# Changing an antibody against a DUF4160 protein

A helix-borne tryptophan stands out at this site on the target, a DUF4160 domain-containing protein from an Acidobacteriota bacterium. The site also includes a strand, an acidic loop and a proline-containing loop.

Target: MPTVLRQAAFDFMVYTHDHLPAHVHIWKGGNELIVNLGDDAASAAVRENNGMSRAEAKRAWQIVVAQRDFLLEEWRSIHGNEEA

Starting antibody Fv: VH: EVQLQESGPSLVKPSQTLSLTCSVTGDSVSRGAWSWIRKFPGNKLEYMGYIDLFGRTYYHPSLKSRISITRDTSKNQYYLQLNSVTTEDTATYYCASDGLSVWGAGTTVTVSS VL: DIVLTQSPATLSVTPGDSVSLSCRASQSVFDVLHWYQQKSHESPRLLIKYTNQLESGIPSRFSGSGSGTDFTLSINSVETEDFGMYFCQQGFELPLTFGGGTKLEIK

Backbone model:
């Protein structure tokens, strides 16, 4: 599973086998947050929180928002030729 | 300027499939995420789901077994199907752009025998 | 799901009055809270995003404040075109949710 970004002790991963909307898995200390990317900062939203505190989830979400164009291009690179 | 317009039947019988079209002008359906929202009698808004720029869909958990959102990039349209409707699906249906910044005019659908 | 509770349900005012509309979230949504206006027979219109960022073309008499779970939409000197429904919406966590609305009406 490719890590596409490491920042502030979070690992941001794009998984390879998935039919869900563009999203990133974020790992820190054995806890996971899943954020759907949308198409701009207003539409990026937490889909699932598996053990992160709300404060950590906000910090991770802020990084996703700031890096959203990069993360979408990484998603496109991994999944782009499998689109419906 | 981006504009959205809903179209479809205003009356649907219980147990049938509700099918709506959103026509998009001023932007390409393939470049963004596009949502469906509905407003029930009594002014309750429900976010139904979206189709993203890669053609993949998110659905509200309560609708997941009955809803389908699809698109046709050549017609610059996206669609809502809601299966097995009941009178509780009576609402005004809106399509909306990313971040819910631009909304269509809305189309009222009544589910009645 | 994050529940947004708006109060009051109805607010009756005279043009020229200043008003505040409340939105409370069941969990912190930080600053990811947006405000919409919907007039009779119109679609919703985004007024304010991220608590206090006024959308282009929205009059400066509208402003937003708050954080976490408590948010306020303020209208300074209400004009006749401002009457209608106002909704808050949280964008932090799926499913996206809306408040029940506040109806602003002429006294």
């Amino acid at each position: 599973m490719p890590t596409v970004l490491r920042q502030a002790a979070f690992d941001f991963m794009v998984y390879t086998h998935d039919h869900l909307p563009a999203h990133v898995h974020i790992w820190k200390g054995g806890n996971e947050l899943i954020v759907n990317l949308g198409d701009d900062a207003a539409s990026a939203a937490v889909r699932e929180n598996n053990g992160m505190s709300r404060a950590e989830a906000k910090r991770a979400w802020q990084i996703v928002v700031a890096q959203r164009d990069f993360l979408l291009e990484e998603w496109r690179s991994i999944h782009g030729n499998e689109e419906a | 300027e981006v504009q959205l317009q809903e179209s479809g039947p205003s009356l649907v019988k219980p147990s049938q499939t509700l099918s709506l079209t959103c026509s998009v002008t001023g932007d390409s359906v393939s470049r963004g995420a596009w949502s469906w929202i509905r407003k029930f009698p009594g002014n309750k808004l429900e976010y139904m789901g979206y189709i993203d720029l890669f053609g993949r869909t998110y659905y509200h958990p309560s609708l997941k077994s009955r809803i389908s959102i699809t698109r046709d990039t050549s017609k610059n349209q996206y669609y809502l199907q809601l299966n097995s409707v009941t009178t509780e699906d009576t609402a005004t249906y809106y399509c909306a752009s990313d971040g819910l910044s631009v909304w269509g005019a809305g189309t009222t659908v009544t589910v009645s025998s | 799901d994050i529940v947004l509770t708006q109060s009051p349900a109805t607010l009756s005012v005279t043009p020229g009055d200043s008003v505040s509309l409340s939105c409370r979230a069941s969990q912190s949504v930080f600053d990811v809270l947006h405000w919409y206006q919907q007039k009779s027979h119109e679609s919703p219109r985004l007024l304010i995003k991220y608590t206090n960022q006024l959308e282009s073309g929205i009059p400066s008499r509208f402003s937003g404040s708050g954080s976490g779970t408590d948010f306020t939409l303020s209208i300074n000197s209400v004009e006749t075109e401002d009457f209608g429904m106002y909704f808050c919406q949280q964008g932090f966590e799926l499913p996206l949710t809306f408040g029940g609305g506040t109806k602003l009406e002429i006294k």

All structures and binding outcomes here are computed by a model, not measured. Numbering is sequential along each chain. Antibody residues are marked VH or VL, and unmarked residues belong to the target. Each mutant is compared with the parent sequence, the best design so far.

## VH aspartate 52 to glutamate; VL aspartate 31 to glutamate

What happens when two acidic side chains lengthen?

Prediction: Computed binding goes down sharply. In CDR-H2, VH Glu52 still contacts Pro21 and the Ala22 backbone, while VL Glu31 in CDR-L1 gains a salt bridge to Lys58. However, hydrogen bonds from VH Ala33 to Asp39 and VH Arg56 to Asp18 disappear, suggesting that extra length disturbs the fit.

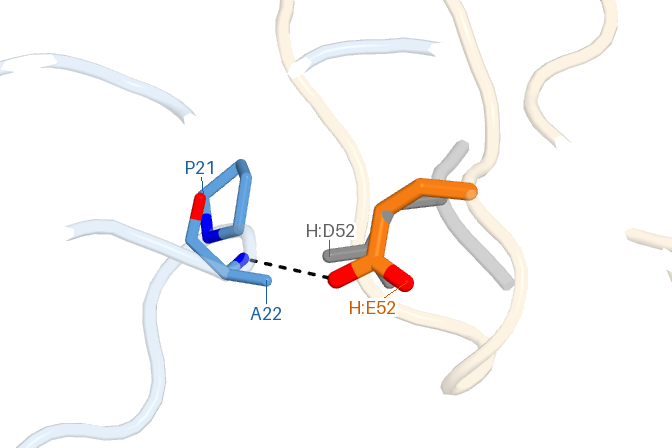
VH aspartate 52 to glutamate, with the old side chain gray, the new one orange, and target Pro21 and Ala22 blue. The close-ups each come from a single predicted structure, whose polar contacts are dashed; the text follows the consensus of the predictions, so the two can differ.

## VH tyrosine 50 to leucine and aspartate 52 to methionine

How does a more hydrophobic CDR-H2 fare?

Prediction: A large loss, with no reliable bound structure. In the parent sequence, both residues lie against Pro21, with VH Tyr50 hydrogen-bonding to Asn36 and VH Asp52 to the Ala22 backbone. Nonpolar replacements probably forfeit those bonds.

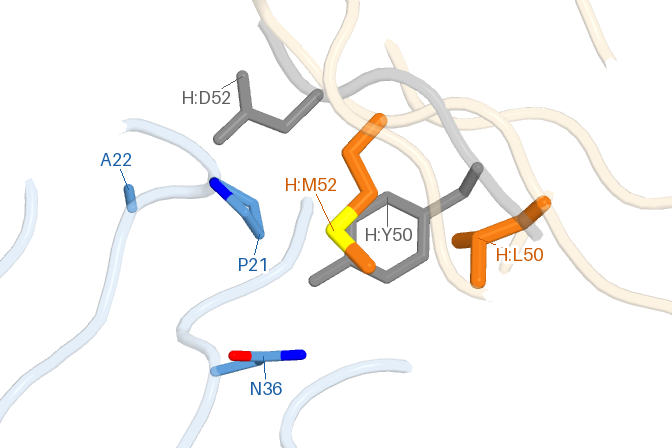
VH tyrosine 50 to leucine and aspartate 52 to methionine, beside Pro21, Ala22 and Asn36.

## VH threonine 57 to alanine; VL phenylalanine 92 to tryptophan

What follows from trimming CDR-H2 and enlarging a CDR-L3 ring?

Prediction: Computed binding goes up, and both changes enter the parent sequence. VL Trp92 keeps the backbone bond to Val46 and packing against Val46, Ala57, Lys58 and Trp61, perhaps covering them more fully. VH Ala57, like the threonine, only grazes Pro21. Elsewhere, VH Arg56 gains a bond to the Leu20 backbone and VL Glu93 loses its Arg54 salt bridge. Neither change can be credited alone.

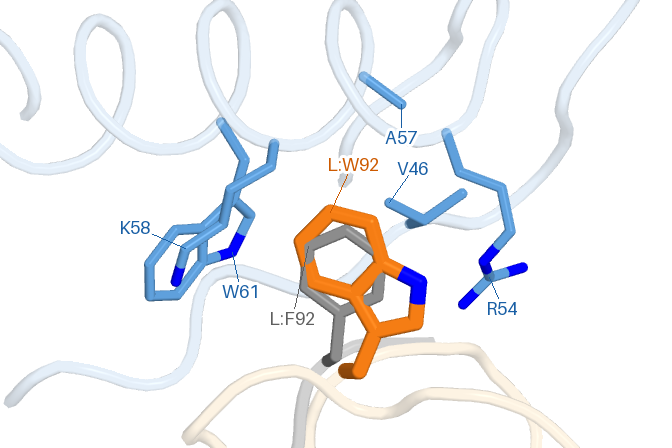
VL phenylalanine 92 to tryptophan, among Val46, Ala57, Lys58 and Trp61.

## VH glycine 32 to valine, arginine 56 to alanine and tyrosine 58 to alanine; VL glutamate 93 to asparagine

What if CDR-H2 sheds two large side chains?

Prediction: Computed binding drops steeply. VH Ala56 still touches Leu20 and Pro21 but lacks the arginine's hydrogen bonds and Glu82 salt bridge. VH Tyr50 and VH Asp52 also stop packing against Pro21. A new bond from VL Asn93 to the Val46 backbone apparently cannot compensate.

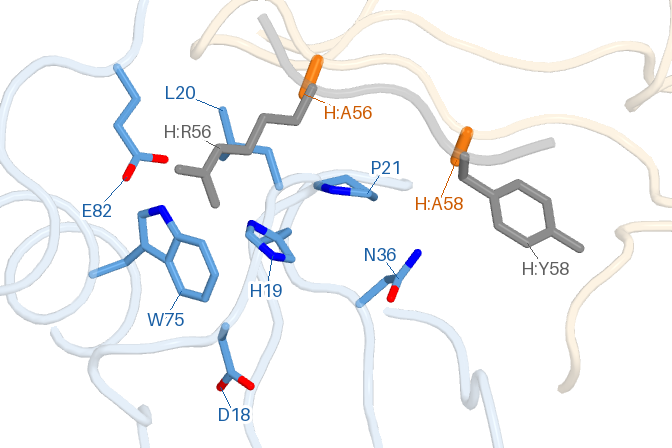
VH arginine 56 and tyrosine 58 to alanine, near Asp18, Pro21, Asn36 and Glu82.

## VL serine 28 to threonine, aspartate 31 to asparagine, leucine 94 to lysine and leucine 96 to aspartate

How do new charges in CDR-L3 fare?

Prediction: A large loss, leaving the antibody's placement uncertain. VL Leu94 normally rests against Asn36, Ala45 and Arg47, where lysine may meet charge repulsion. Neutral VL Asn31 also cannot keep the aspartate's salt bridge to Lys58.

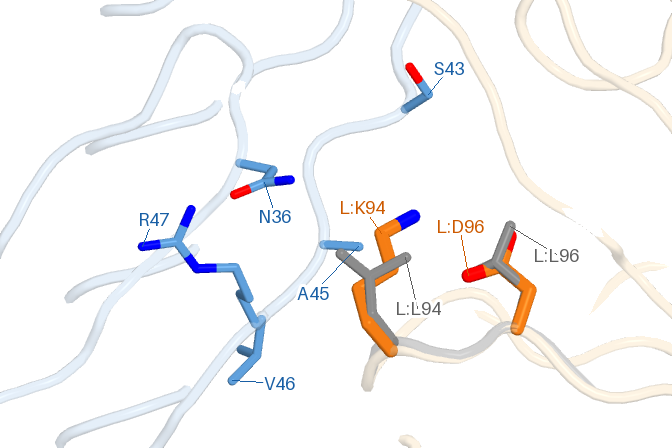
VL leucine 94 to lysine and leucine 96 to aspartate, overlaid on the parent pose near Ala45 and Arg47.

## VH leucine 53 to histidine and arginine 56 to serine; VL tyrosine 50 to methionine and tryptophan 92 to methionine

What happens when methionines replace two rings?

Prediction: Computed binding goes far down, and no dependable pose emerges. Methionine probably cannot reproduce the broad packing of VL Trp92, or the hydrogen bond from VL Tyr50 in CDR-L2 to the Ala42 backbone. The VH changes may contribute too.

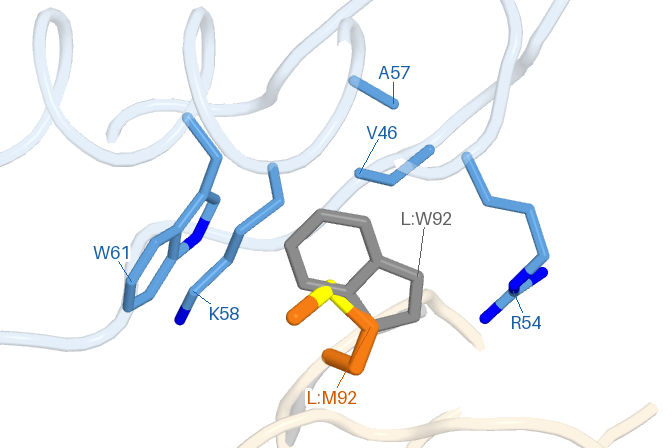
VL tryptophan 92 to methionine, overlaid on the parent pose near Val46, Lys58 and Trp61.

## VH tyrosine 50 to leucine; VL serine 28 to threonine, aspartate 31 to serine and tyrosine 50 to tryptophan

What if each chain exchanges a tyrosine?

Prediction: A large loss. The modelled complex is unreliable, but these changes remove the groups that bond to Asn36, Lys58 and the Ala42 backbone, a plausible cause.

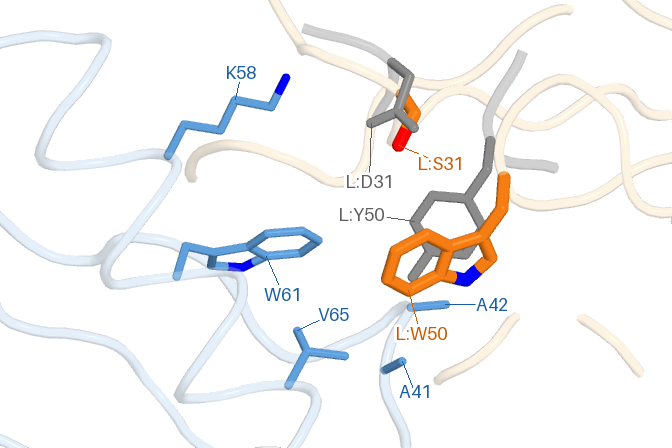
VL tyrosine 50 to tryptophan and aspartate 31 to serine, near Ala42, Lys58 and Trp61.

## VH tyrosine 50 to phenylalanine, aspartate 52 to isoleucine, phenylalanine 54 to tyrosine and aspartate 98 to glutamate

How does redistributing polar groups affect VH?

Prediction: Computed binding falls heavily, without a trustworthy pose. The bonds to Asn36 and Ala22 probably go. VH Phe54 normally nestles among Ala22, Leu72, Trp75 and Arg76, where an added hydroxyl may fit poorly.

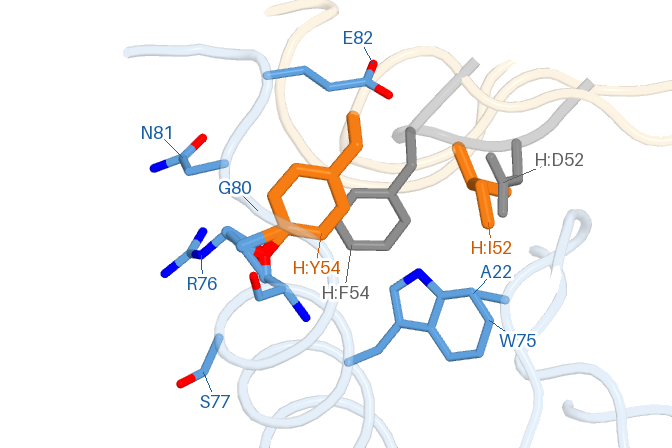
VH phenylalanine 54 to tyrosine and aspartate 52 to isoleucine, near Ala22, Trp75 and Arg76.

## VH aspartate 52 to isoleucine and aspartate 98 to leucine; VL phenylalanine 30 to tyrosine and leucine 94 to glutamate

What if VH becomes less acidic and VL more so?

Prediction: A large loss, with the docking unresolved. Replacing VH Asp98 in CDR-H3 removes a like charge beside Asp39, but also the group bonding to Ser43. The Ala22 bond and the strand packing of VL Leu94 may suffer as well.

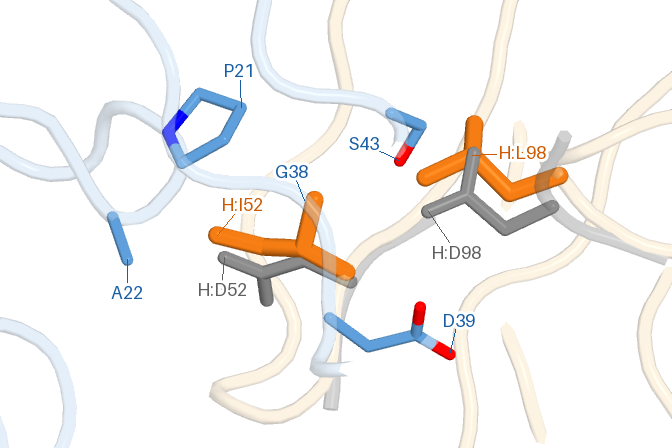
VH aspartate 98 to leucine and aspartate 52 to isoleucine, overlaid on the parent pose near Ala22, Asp39 and Ser43.

## VH leucine 53 to aspartate, tyrosine 58 to serine and glycine 99 to serine; VL phenylalanine 30 to isoleucine

What do small polar residues in VH bring?

Prediction: Computed binding goes down markedly, and the pose is uncertain. The original VH residues only brush the target, but VH Asp53 could repel nearby Asp39. Isoleucine also removes the VL Phe30 ring that lies against Arg54 and Lys58.

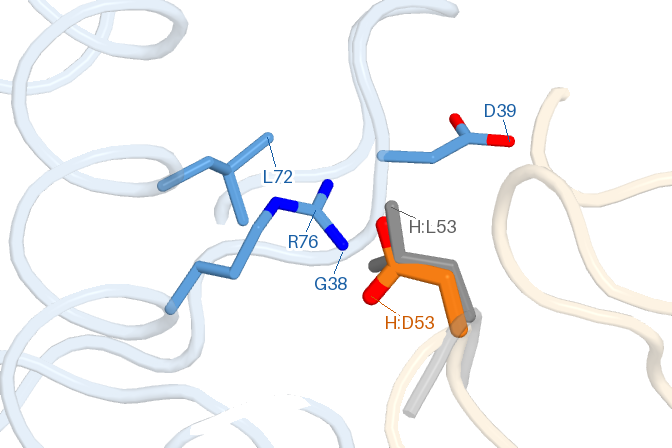
VH leucine 53 to aspartate, overlaid on the parent pose near Gly38, Asp39 and Arg76.

## VH tyrosine 50 to phenylalanine and aspartate 98 to threonine; VL phenylalanine 30 to tyrosine and leucine 96 to isoleucine

How do mostly conservative changes fare?

Prediction: A large loss, with no credible complex to explain it. VH Phe50 lacks the hydroxyl that bonds to Asn36, and VH Thr98 may not reach Ser43 as aspartate does.

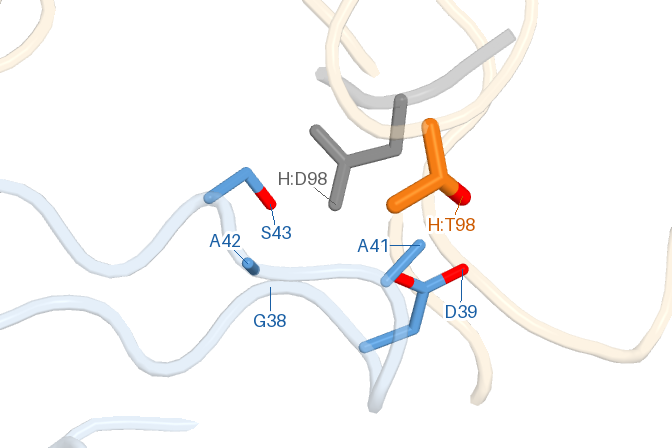
VH aspartate 98 to threonine, overlaid on the parent pose near Asp39 and Ser43.

## VH glycine 32 to serine and arginine 56 to glycine; VL serine 28 to tyrosine and glycine 91 to serine

What happens when the loops' glycines are redistributed?

Prediction: Computed binding is about level, and the parent sequence stays. VH Gly56 gives up the arginine's hydrogen bonds and salt bridge, and VH Ala33 leaves Asp39. VH Asp98 switches its bond from Ser43 to the Asp40 backbone. New packing, of VL Tyr28 against Arg54 and VH Phe54 against Leu20, may offset the missing contacts.

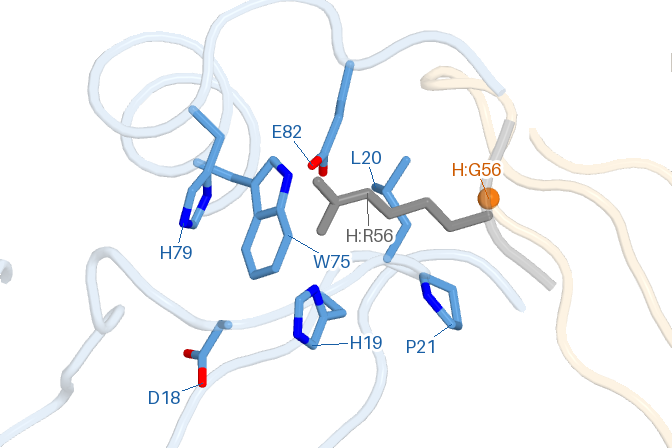
VH arginine 56 to glycine, near Asp18, Leu20, Pro21 and Glu82.

## VH phenylalanine 54 to arginine and aspartate 98 to arginine

How does added positive charge suit this site?

Prediction: A large loss, and the antibody finds no convincing position. Arginine might complement Asp39, but may be too long to preserve the Ser43 bond. It is probably also a poor substitute for the VH Phe54 ring against Leu72 and Trp75.

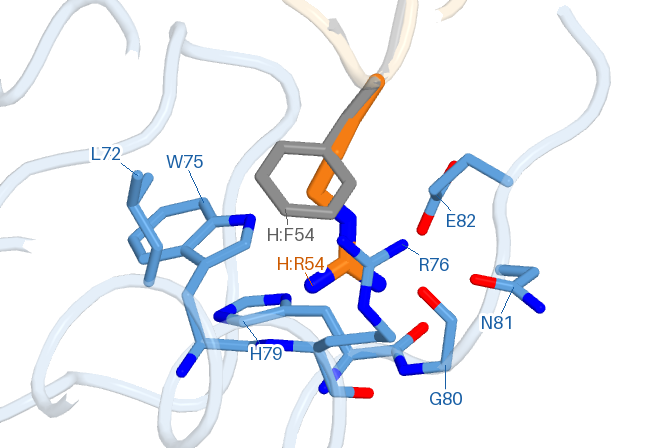
VH phenylalanine 54 to arginine, overlaid on the parent pose near Leu72, Trp75 and Arg76.

## VH alanine 33 to tyrosine; VL leucine 94 to isoleucine

What do a CDR-H1 ring and different CDR-L3 branching do?

Prediction: Computed binding goes down sharply. VH Tyr33 meets Leu37 and Gly38 but abandons alanine's packing and backbone bond with Asp39. VL Ile94 keeps the Val46 backbone bond and Arg47 contact but leaves Asn36 and Ala45. Either shape change could unsettle the fit.

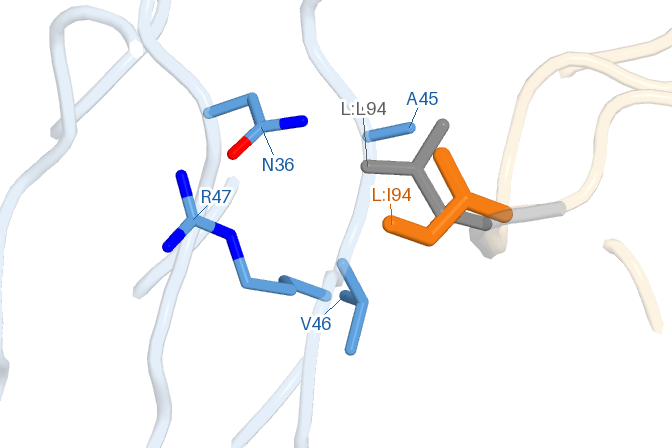
VL leucine 94 to isoleucine, beside Asn36, Ala45, Val46 and Arg47.

## VH aspartate 52 to serine, leucine 53 to aspartate and aspartate 98 to glycine; VL leucine 94 to glutamate

What if two negative charges change places?

Prediction: A large loss, with no reliable arrangement of the partners. Glutamate could in principle pair with Arg47, but probably sacrifices leucine's hydrophobic fit. The carboxylates that bond to Ala22 and Ser43 are also gone.

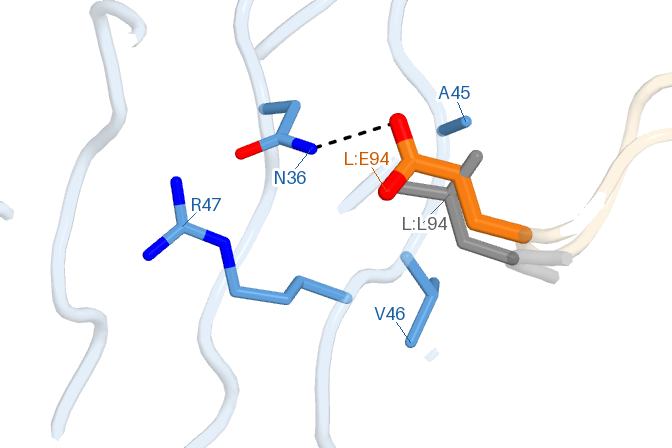
VL leucine 94 to glutamate, beside Asn36, Ala45, Val46 and Arg47.

## VH tyrosine 50 to phenylalanine and tyrosine 58 to tryptophan; VL serine 28 to glutamate and leucine 94 to glycine

How do different CDR-H2 rings combine with a leaner CDR-L3?

Prediction: Computed binding falls steeply. Both rings touch Pro21, but the Asn36 hydrogen bond disappears, as do bonds from CDR-L1 to Arg54 and VH Ala33 to Asp39. VL Gly94 retains only its backbone bond to Val46, having no side chain to pack.

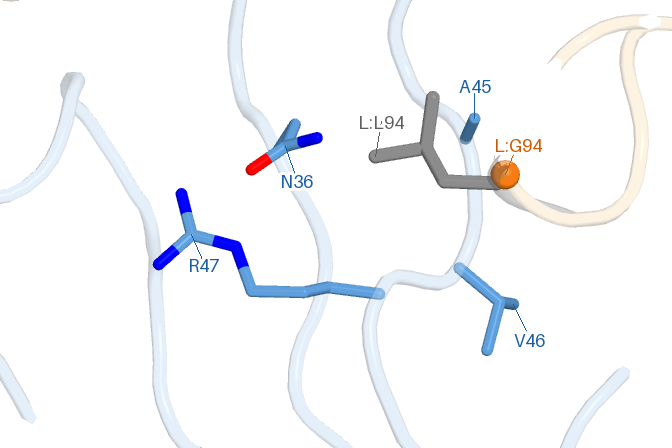
VL leucine 94 to glycine, beside Asn36, Ala45, Val46 and Arg47.

## VH glycine 32 to lysine, leucine 53 to glutamine and glycine 99 to serine; VL valine 32 to isoleucine

What if all three VH loops become more polar?

Prediction: A gain, and all four changes are kept. VH Lys32 and VH Gln53 pack against Asp39, which their predecessors only skim, and the glutamine hydrogen-bonds to the Gly38 backbone. A positive charge and a neutral donor plausibly suit this acidic loop. VH Ser99 makes only faint contact, and VL Ile32 keeps valine's contact with Trp61. Individual contributions remain unknown.

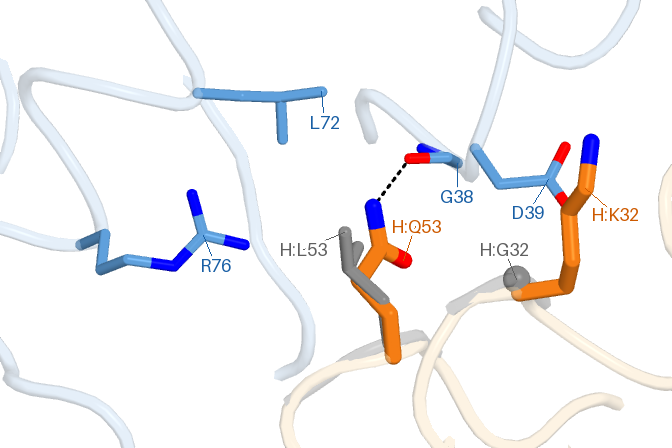
VH leucine 53 to glutamine and glycine 32 to lysine, near Gly38 and Asp39.

## What the predictions favor

The best design shows a large predicted gain over the start. It carries VH Lys32, VH Gln53, VH Ala57, VH Ser99, VL Ile32 and VL Trp92.

Final design: VH: EVQLQESGPSLVKPSQTLSLTCSVTGDSVSRKAWSWIRKFPGNKLEYMGYIDQFGRAYYHPSLKSRISITRDTSKNQYYLQLNSVTTEDTATYYCASDSLSVWGAGTTVTVSS VL: DIVLTQSPATLSVTPGDSVSLSCRASQSVFDILHWYQQKSHESPRLLIKYTNQLESGIPSRFSGSGSGTDFTLSINSVETEDFGMYFCQQGWELPLTFGGGTKLEIK

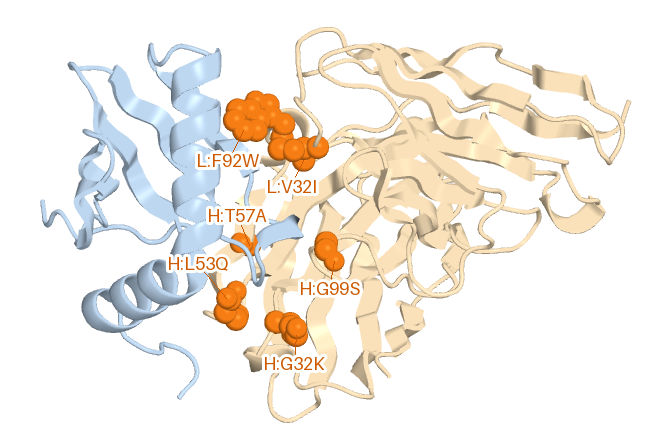
The final complex, with the target pale blue, the antibody pale orange and changed side chains as orange spheres.

In VL, the predictions favor a large aromatic at position 92 against Trp61 and its helix, and leucine at position 94 along the strand, both backbone-bonded to Val46. VL Phe30 and VL Asp31 supply a ring and a negative charge beside Lys58.

In VH, they favor tyrosine at 50 and aspartate at 52 for hydrogen bonds around Pro21, and phenylalanine at 54 against Leu72 and Trp75. The Asp39 loop appears best matched by small VH Ala33, positive VH Lys32 and polar VH Gln53, with VH Asp98 reaching Ser43. VH Arg56, despite its many contacts, is dispensable in one combination.

The predictions argue against adding acid beside Asp39, putting charges into hydrophobic contacts, or replacing VH Tyr50, VH Asp52, VH Asp98 or VL Leu94, even conservatively. Because every mutant combines changes, these preferences remain inferences.